# A nanobody against a Ligilactobacillus glycosyltransferase

The target is a glycosyltransferase from Ligilactobacillus saerimneri, or possibly one domain of it.

Target sequence: MENTLVSAIITTYGRPFSLVKRAIDSVLHQTYPHIELILVDDNGKNSSLHAKLLHQVTATFGAHVKYLSNTHNQGGQFSRNRGFWESRSEFVAFLDDDDVWLPNKIATQLQFFTNQDIGLVSCWGGRL

The binder is a 112-residue nanobody (VHH) that starts as: EVQLVESGGGLVQAGGSLRLSCVASGITIEDSVIAWYRQPPGNERDWVATINIYATGYADSVKGRFTVSRDNAKNTLYLQMNSLEPEDTATYYCWDRFSDIWGQGTLVTVSS

Modelled complex:
């Protein structure tokens, strides 16, 4: 289990970079290190918020964030499904763009799922 | 550039203790996410322990036996390993998440 890849999926719509950054930082500062971070931007490719957010996230985090942009607003369920299909890990965890994860969240939750056949995990962080 | 150098490995009897060091240059350890990994002979690298500005975390297999810490003045990460078992035999590496740089490794052998 120490080598299990976890996909962390953040979906975002209508949020400033400061909130999205807090969510991203909480994933990247997890004590469990094997995390693929996927951000699904649901603002729509022709929106000014998308252009600004894409630039800010790419400049700040580079390759540490896999950035996916929906062509137009598709809603939270669609965005989560897209993030799920783009992930290739055994475990998937979702984080709202206005929440953060506690530093040991993923490490702690993996302890409870010691069965190697466990597939999808839905994880939620604490509010700040 | 960024460099991580591990030391402190060696041969130790089961039940014994060993302290590993990882000296960093090119980054400030306090501001980063630094982890210890280990690679048992013939196996993949496994996560052992992580330290960052908020917390420490440990793999289940080492909880209660290993402690990660750092000395910010020396820019050095430590792994204190107690109650060692033969299954702890591995090459131990430190890794910086943000630079994606690994050290060269230090070998720990635990005899029964």
């Amino acid at each position: 289990m120490e080598n299990t890849l976890v996909s962390a999926i953040i979906t975002t719509y209508g949020r400033p970079f400061s909130l999205v950054k807090r969510a991203i930082d909480s994933v990247l500062h997890q004590t469990y290190p094997h995390i693929e971070l996927i951000l699904v931007d649901d603002n729509g490719k022709n929106s000014s918020l998308h252009a600004k957010l894409l630039h800010q996230v790419t400049a700040t985090f580079g390759a540490h964030v896999k950035y996916l942009s929906n062509t137009h607003n598709q809603g939270g369920q669609f965005s989560r499904n897209r993030g799920f299909w783009e992930s290739r890990s055994e475990f998937v965890a979702f984080l709202d763009d206005d929440d953060v994860w506690l530093p040991n969240k993923i490490a702690t939750q993996l302890q409870f799922f010691t069965n190697q056949d466990i597939g999808l995990v839905s994880c939620w962080g604490g509010r700040l | 550039e960024v460099q991580l150098v591990e030391s402190g490995g060696g041969l130790v009897q089961a039940g014994g203790s060993l302290r590993l060091s990882c000296v960093a240059s090119g980054i400030t350890i306090e501001d980063s996410v630094i982890a210890w990994y280990r690679q048992p002979p013939g196996n993949e690298r496994d996560w052992v322990a992580t330290i960052n500005i908020y917390a420490t975390g440990y793999a289940d297999s080492v909880k209660g036996r290993f402690t990660v810490s750092r000395d910010n003045a020396k820019n050095t990460l430590y792994l204190q390993m107690n109650s060692l078992e033969p299954e702890d035999t591995a090459t131990y590496y430190c890794w910086d998440r943000f630079s994606d740089i690994w050290g060269q490794g230090t070998l720990v052998t635990v005899s029964s």

Numbering runs sequentially along each chain, not by an antibody scheme. The site on the target runs from helix residues L28 and H29, through the Q30–H34 loop, to strand residue I35. Around it lie the target's loop residues E2, N3, H64, P103 and N104 and helix residues A107 and Q111. The nanobody meets this surface with its three CDR loops and part of its framework.

Every structure and effect here is predicted, and nothing comes from measurement.

## 1. F98->G

The CDR3 mutation F98->G is computed to be very unfavorable. In the starting design, F98 lies against target L28, H29 and H64, and its backbone hydrogen-bonds to H64. With glycine, the nanobody cannot be placed reliably. Removing the ring probably costs nonpolar contact and loosens the loop.

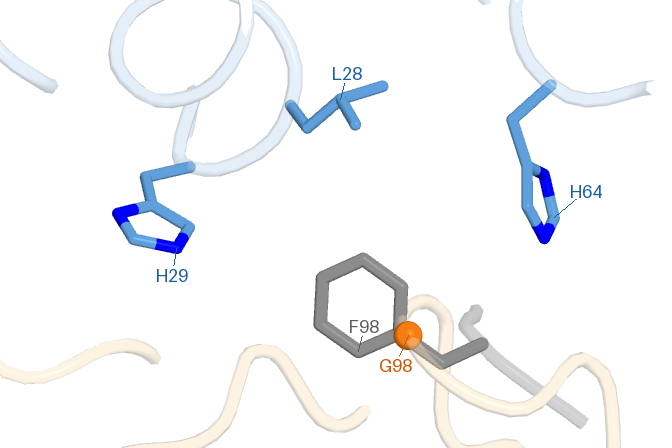
F98->G beside target L28, H29 and H64, with the old side chain gray, the new residue orange and the target's residues blue. Dashes in these pictures mark polar contacts in a single prediction; the description keeps to bonds found in a majority of the models.

## 2. N52->V + R97->Q

The pair N52->V + R97->Q comes out far behind the start in the prediction. N52, in CDR2, hydrogen-bonds to the backbone of target H29, while R97, in CDR3, bonds to the backbone of target L28, Y32 and P33. The variant has no dependable binding arrangement. Valine has no polar side-chain group and glutamine lacks arginine's reach and charge, but their effects cannot be separated here.

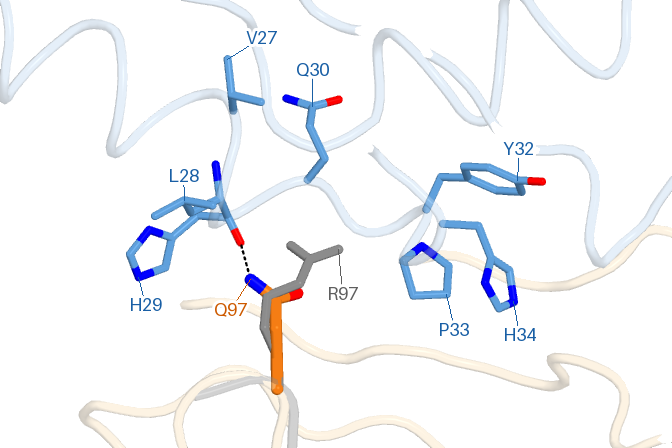
R97->Q with the target segment around L28, Y32 and P33.

## 3. G57->A

With G57->A in CDR2, the modelled interaction gets much weaker. G57 only grazes target T31 and N104, yet adding a methyl group leaves the nanobody's position uncertain. There may be no room for a side chain, or the loop may need a backbone shape that favors glycine.

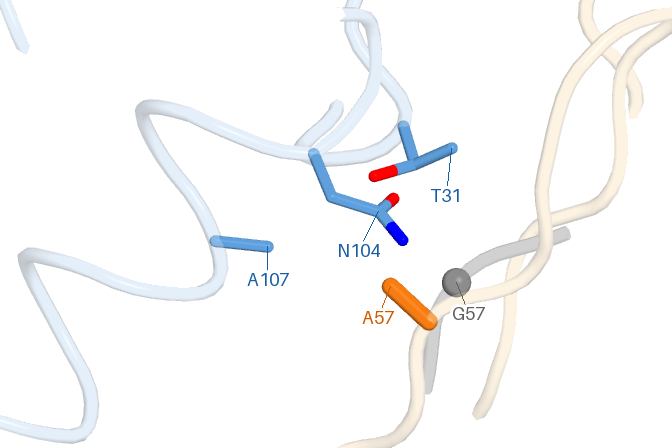
G57->A near target T31, N104 and A107.

## 4. Y54->T + D100->E

Y54->T + D100->E comes out ahead in the prediction and becomes the best design so far. In CDR2, Y54 rests against target H29 and P103, whereas the smaller threonine just brushes P103. In CDR3, D100 has no lasting contact, but glutamate, one methylene longer, reaches target H64. The gain could come from either mutation or both.

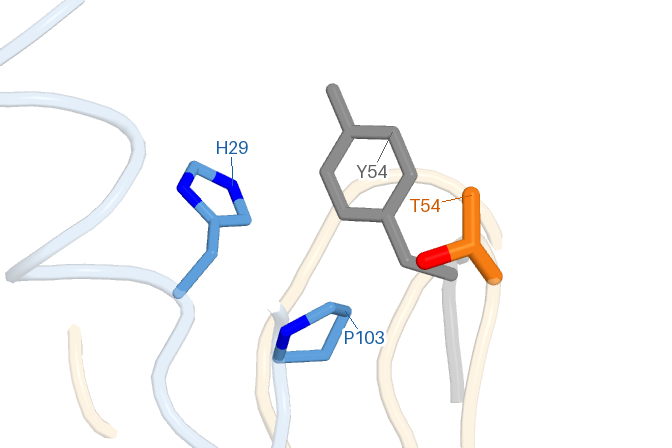
Y54->T beside target H29 and P103.

## 5. F98->P

F98->P falls far behind the best design so far in the prediction. F98 still covers target L28 and H29 and bonds to H64 through its backbone, while the proline variant finds no convincing placement. Proline offers no aromatic face and restricts the backbone, either of which could spoil this fit.

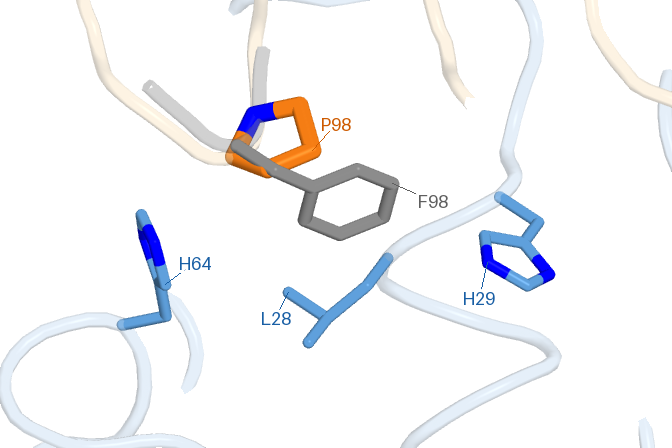
F98->P with target L28, H29 and H64.

## 6. R97->S

R97->S is computed to be strongly unfavorable. Arginine lies along target L28 and P33 and hydrogen-bonds to their backbone. With serine, the nanobody sits differently, and residue 97 meets target G62 instead. Arginine's long arm and hydrogen-bond donors suit exposed backbone carbonyls, so it may be what holds the original orientation.

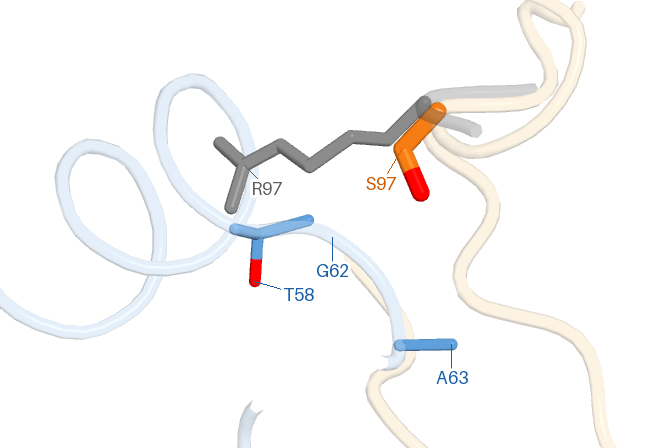
R97->S near target T58, G62 and A63, with the old binder laid onto the new pose.

## 7. E100->N

The prediction is essentially unchanged by E100->N, so E100 stays. Glutamate touches target H64, while asparagine makes no persistent contact. Neither that contact nor the negative charge seems to matter much, which cautions against crediting variant 4 to its newly formed contact.

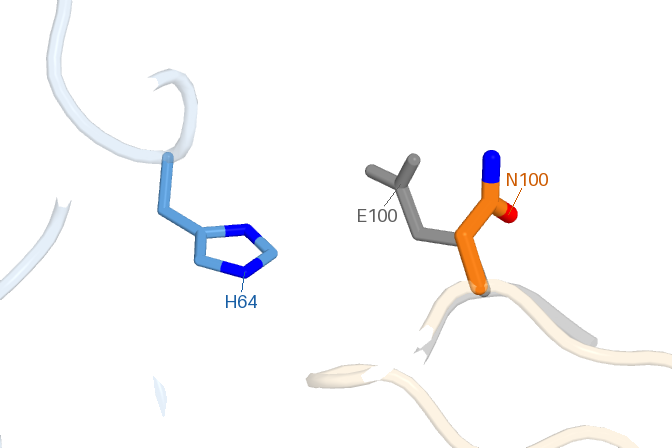
E100->N beside target H64.

## 8. R97->H

R97->H makes the modelled interaction much weaker. Arginine's bonds to the backbone of target L28 and P33 give way to a poorly defined complex. Histidine can donate hydrogen bonds, but it is shorter and mostly neutral, so it probably cannot span the same groups.

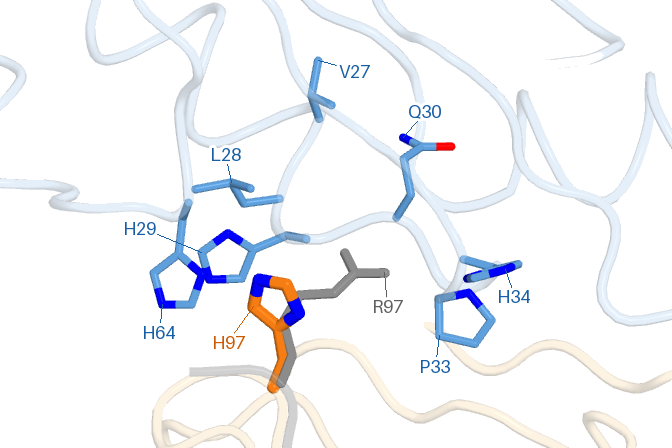
R97->H near target L28, P33 and H64, with the variant laid onto the earlier design's pose.

## 9. F98->R

The computed effect of F98->R is highly unfavorable. Phenylalanine fits against target L28 and H29, but with arginine no reliable complex emerges. Taken with glycine and proline, this suggests that size alone is insufficient and that the patch prefers a flat, nonpolar ring.

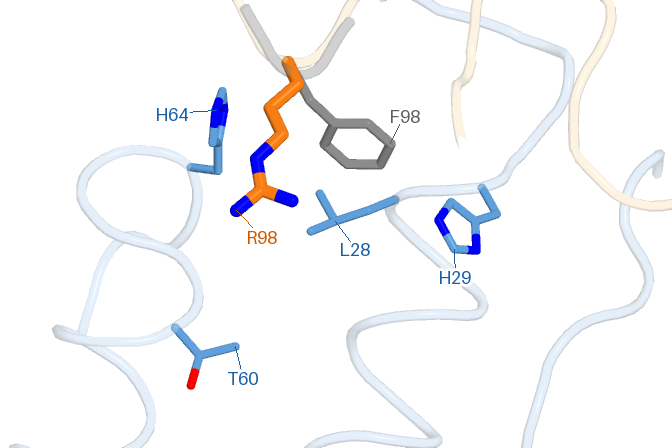
F98->R among target L28, H29, T60 and H64.

## 10. N52->S + R97->M

Together, N52->S + R97->M come out far behind in the prediction. The original residues bond to the target backbone, N52 at H29 and R97 at L28 and P33, and the variant has no settled position. Methionine keeps much of arginine's length but none of its side-chain donors. That is a plausible cause, though serine may contribute.

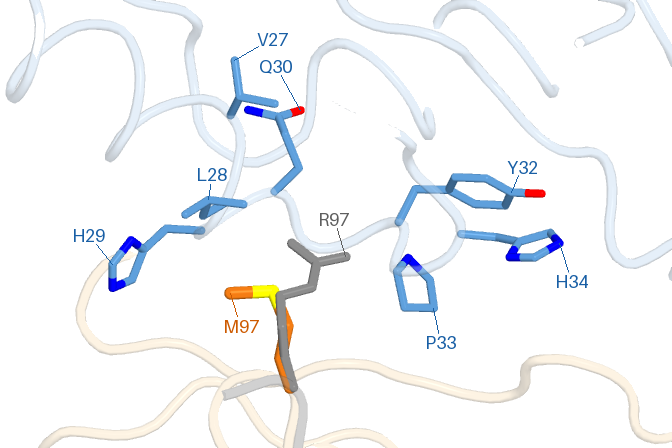
R97->M near target L28, Y32 and P33, with the variant laid onto the earlier design's pose.

## 11. A59->D

A59->D, in CDR2, is computed to be very unfavorable. A59 has no consistent contact in the best design so far, and the aspartate variant cannot be positioned with confidence, so contacts do not explain the result. Since A59 touches target E2 in the starting design, charge repulsion is one possibility.

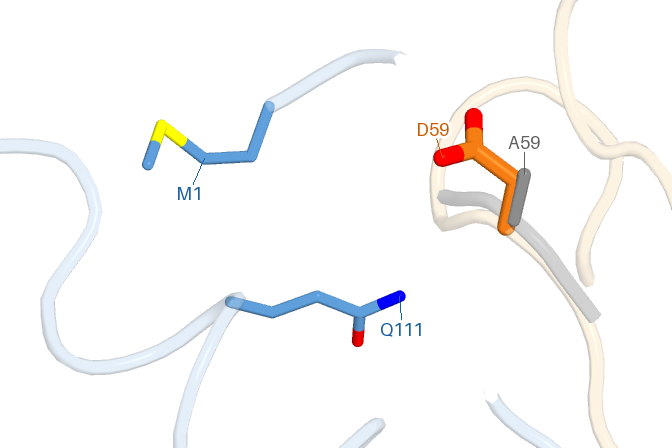
A59->D with target M1 and Q111.

## 12. R97->W

The modelled interaction gets far weaker with R97->W. In place of arginine's hold on target L28 and P33, there is no trustworthy arrangement. Tryptophan supplies ample surface, but its rigid, uncharged ring probably cannot reproduce arginine's hydrogen bonds to the backbone.

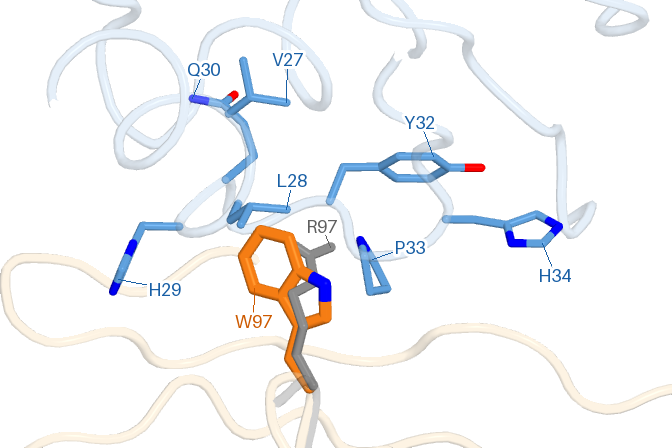
R97->W near target L28, Y32 and P33, with the variant laid onto the earlier design's pose.

## 13. I53->P

I53->P, in CDR2, is computed to be favorable and joins the best design so far. Both residues make only glancing contact with target H29. Elsewhere, binder W47 gains contact with target T31, and binder D60 loses its hydrogen bond to target Q111. These shifts give no clear explanation, though proline may steady the loop in a useful shape.

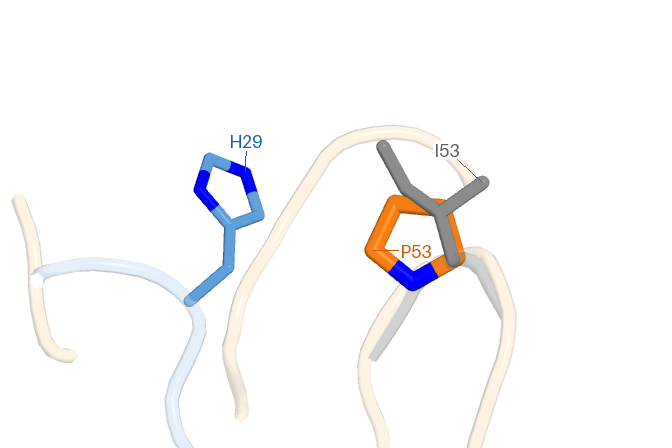
I53->P beside target H29.

## 14. N52->T

With N52->T the modelled interaction gets stronger, and the mutation is carried forward. Asparagine's hydrogen bond to the backbone of target H29 is replaced by light contact with H29 and T31. Binder Y58 also loses a backbone bond to target Q111, and binder R97 loses bonds to the backbone of target Q30 and Y32.

Lost bonds do not account for a gain; perhaps the branched threonine suits the loop beside P53. The asparagine appears dispensable here, which points toward R97 as the problem in variants 2 and 10 without proving it.

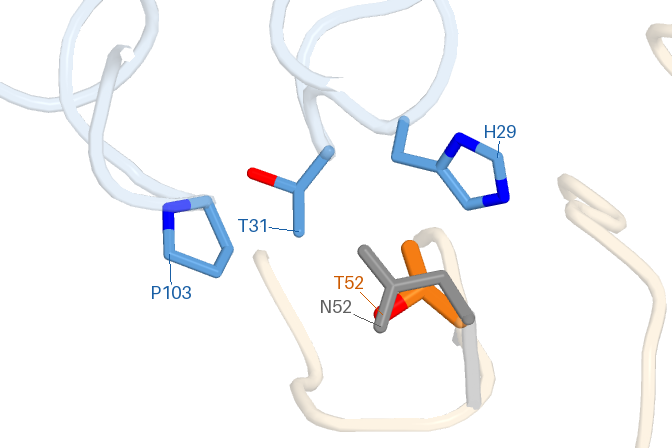
N52->T with target H29, T31 and P103.

## 15. S99->T

S99->T comes out about level in the prediction and is not kept. Neither residue keeps in contact with the target. Although this CDR3 position adjoins F98, the extra methyl group apparently has nothing to engage.

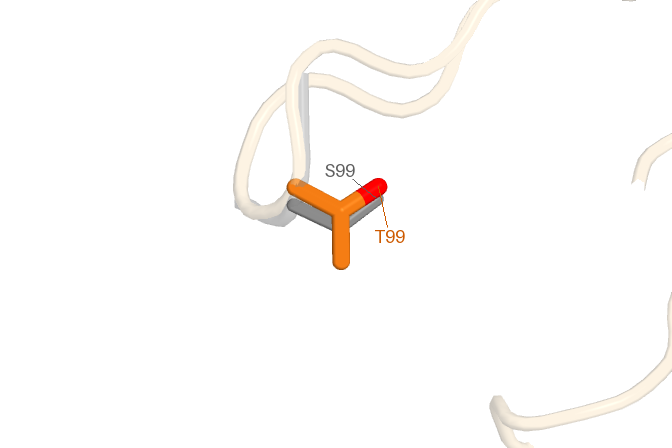
S99->T, with no target residue close enough to be drawn.

## 16. S32->G

S32->G, in CDR1, is computed to be roughly neutral, so serine stays. Neither residue engages the target consistently. Binder D46 gains contact with target M1 and no longer sits close to the like-charged target E2, but these seemingly helpful shifts bring no net benefit.

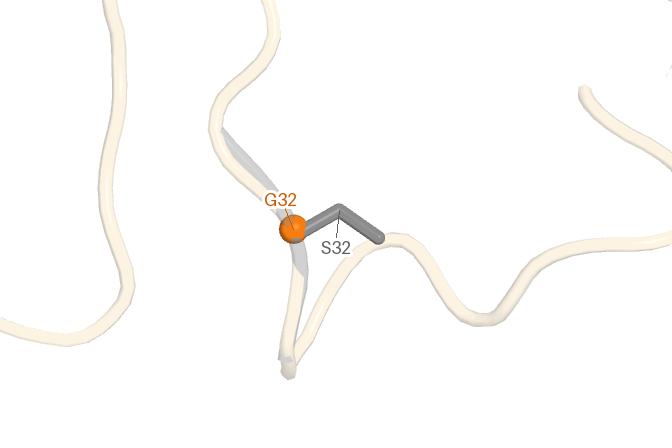
S32->G, with no target residue near enough to show.

## The final design

The best design overall is variant 14, carrying N52->T + I53->P + Y54->T + D100->E. It comes out far ahead of the start, and its interface is predicted with confidence.

Final sequence: EVQLVESGGGLVQAGGSLRLSCVASGITIEDSVIAWYRQPPGNERDWVATITPTATGYADSVKGRFTVSRDNAKNTLYLQMNSLEPEDTATYYCWDRFSEIWGQGTLVTVSS

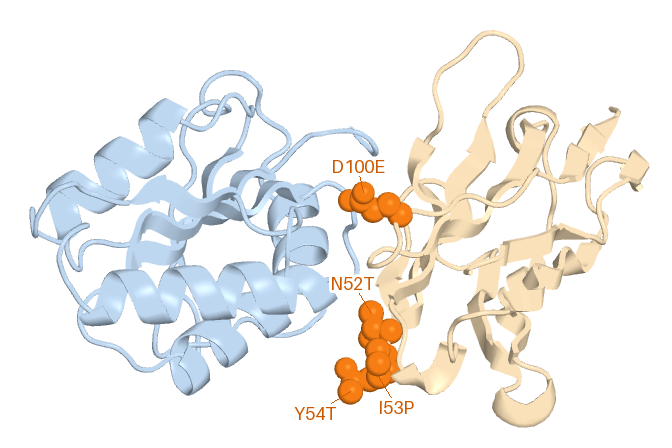
The whole final complex, with the target pale blue, the binder pale orange and the side chains that differ from the start as orange spheres.

## What this target wants from a binder

The predictions favor two CDR3 anchors. Arginine at 97 hydrogen-bonds to the target backbone, at L28, P33 and I35 in the final design, and phenylalanine at 98 covers target L28 and H29.

Around them, the binder's aromatic Y37, W47 and W95 surround target P33. Binder T50 and T56 hydrogen-bond to target T31 and N104 respectively, and polar framework residues reach target E2, N3 and Q111. These supporting positions are never varied, so their importance is inferred from contacts alone.

In CDR2, the predictions favor compact threonine, proline and threonine at 52–54, although T54 is only tested together with E100. Binder positions 32, 99 and 100 tolerate the modest changes tried. The predictions argue against replacing R97 or F98, adding even a small side chain at G57, or putting aspartate at 59.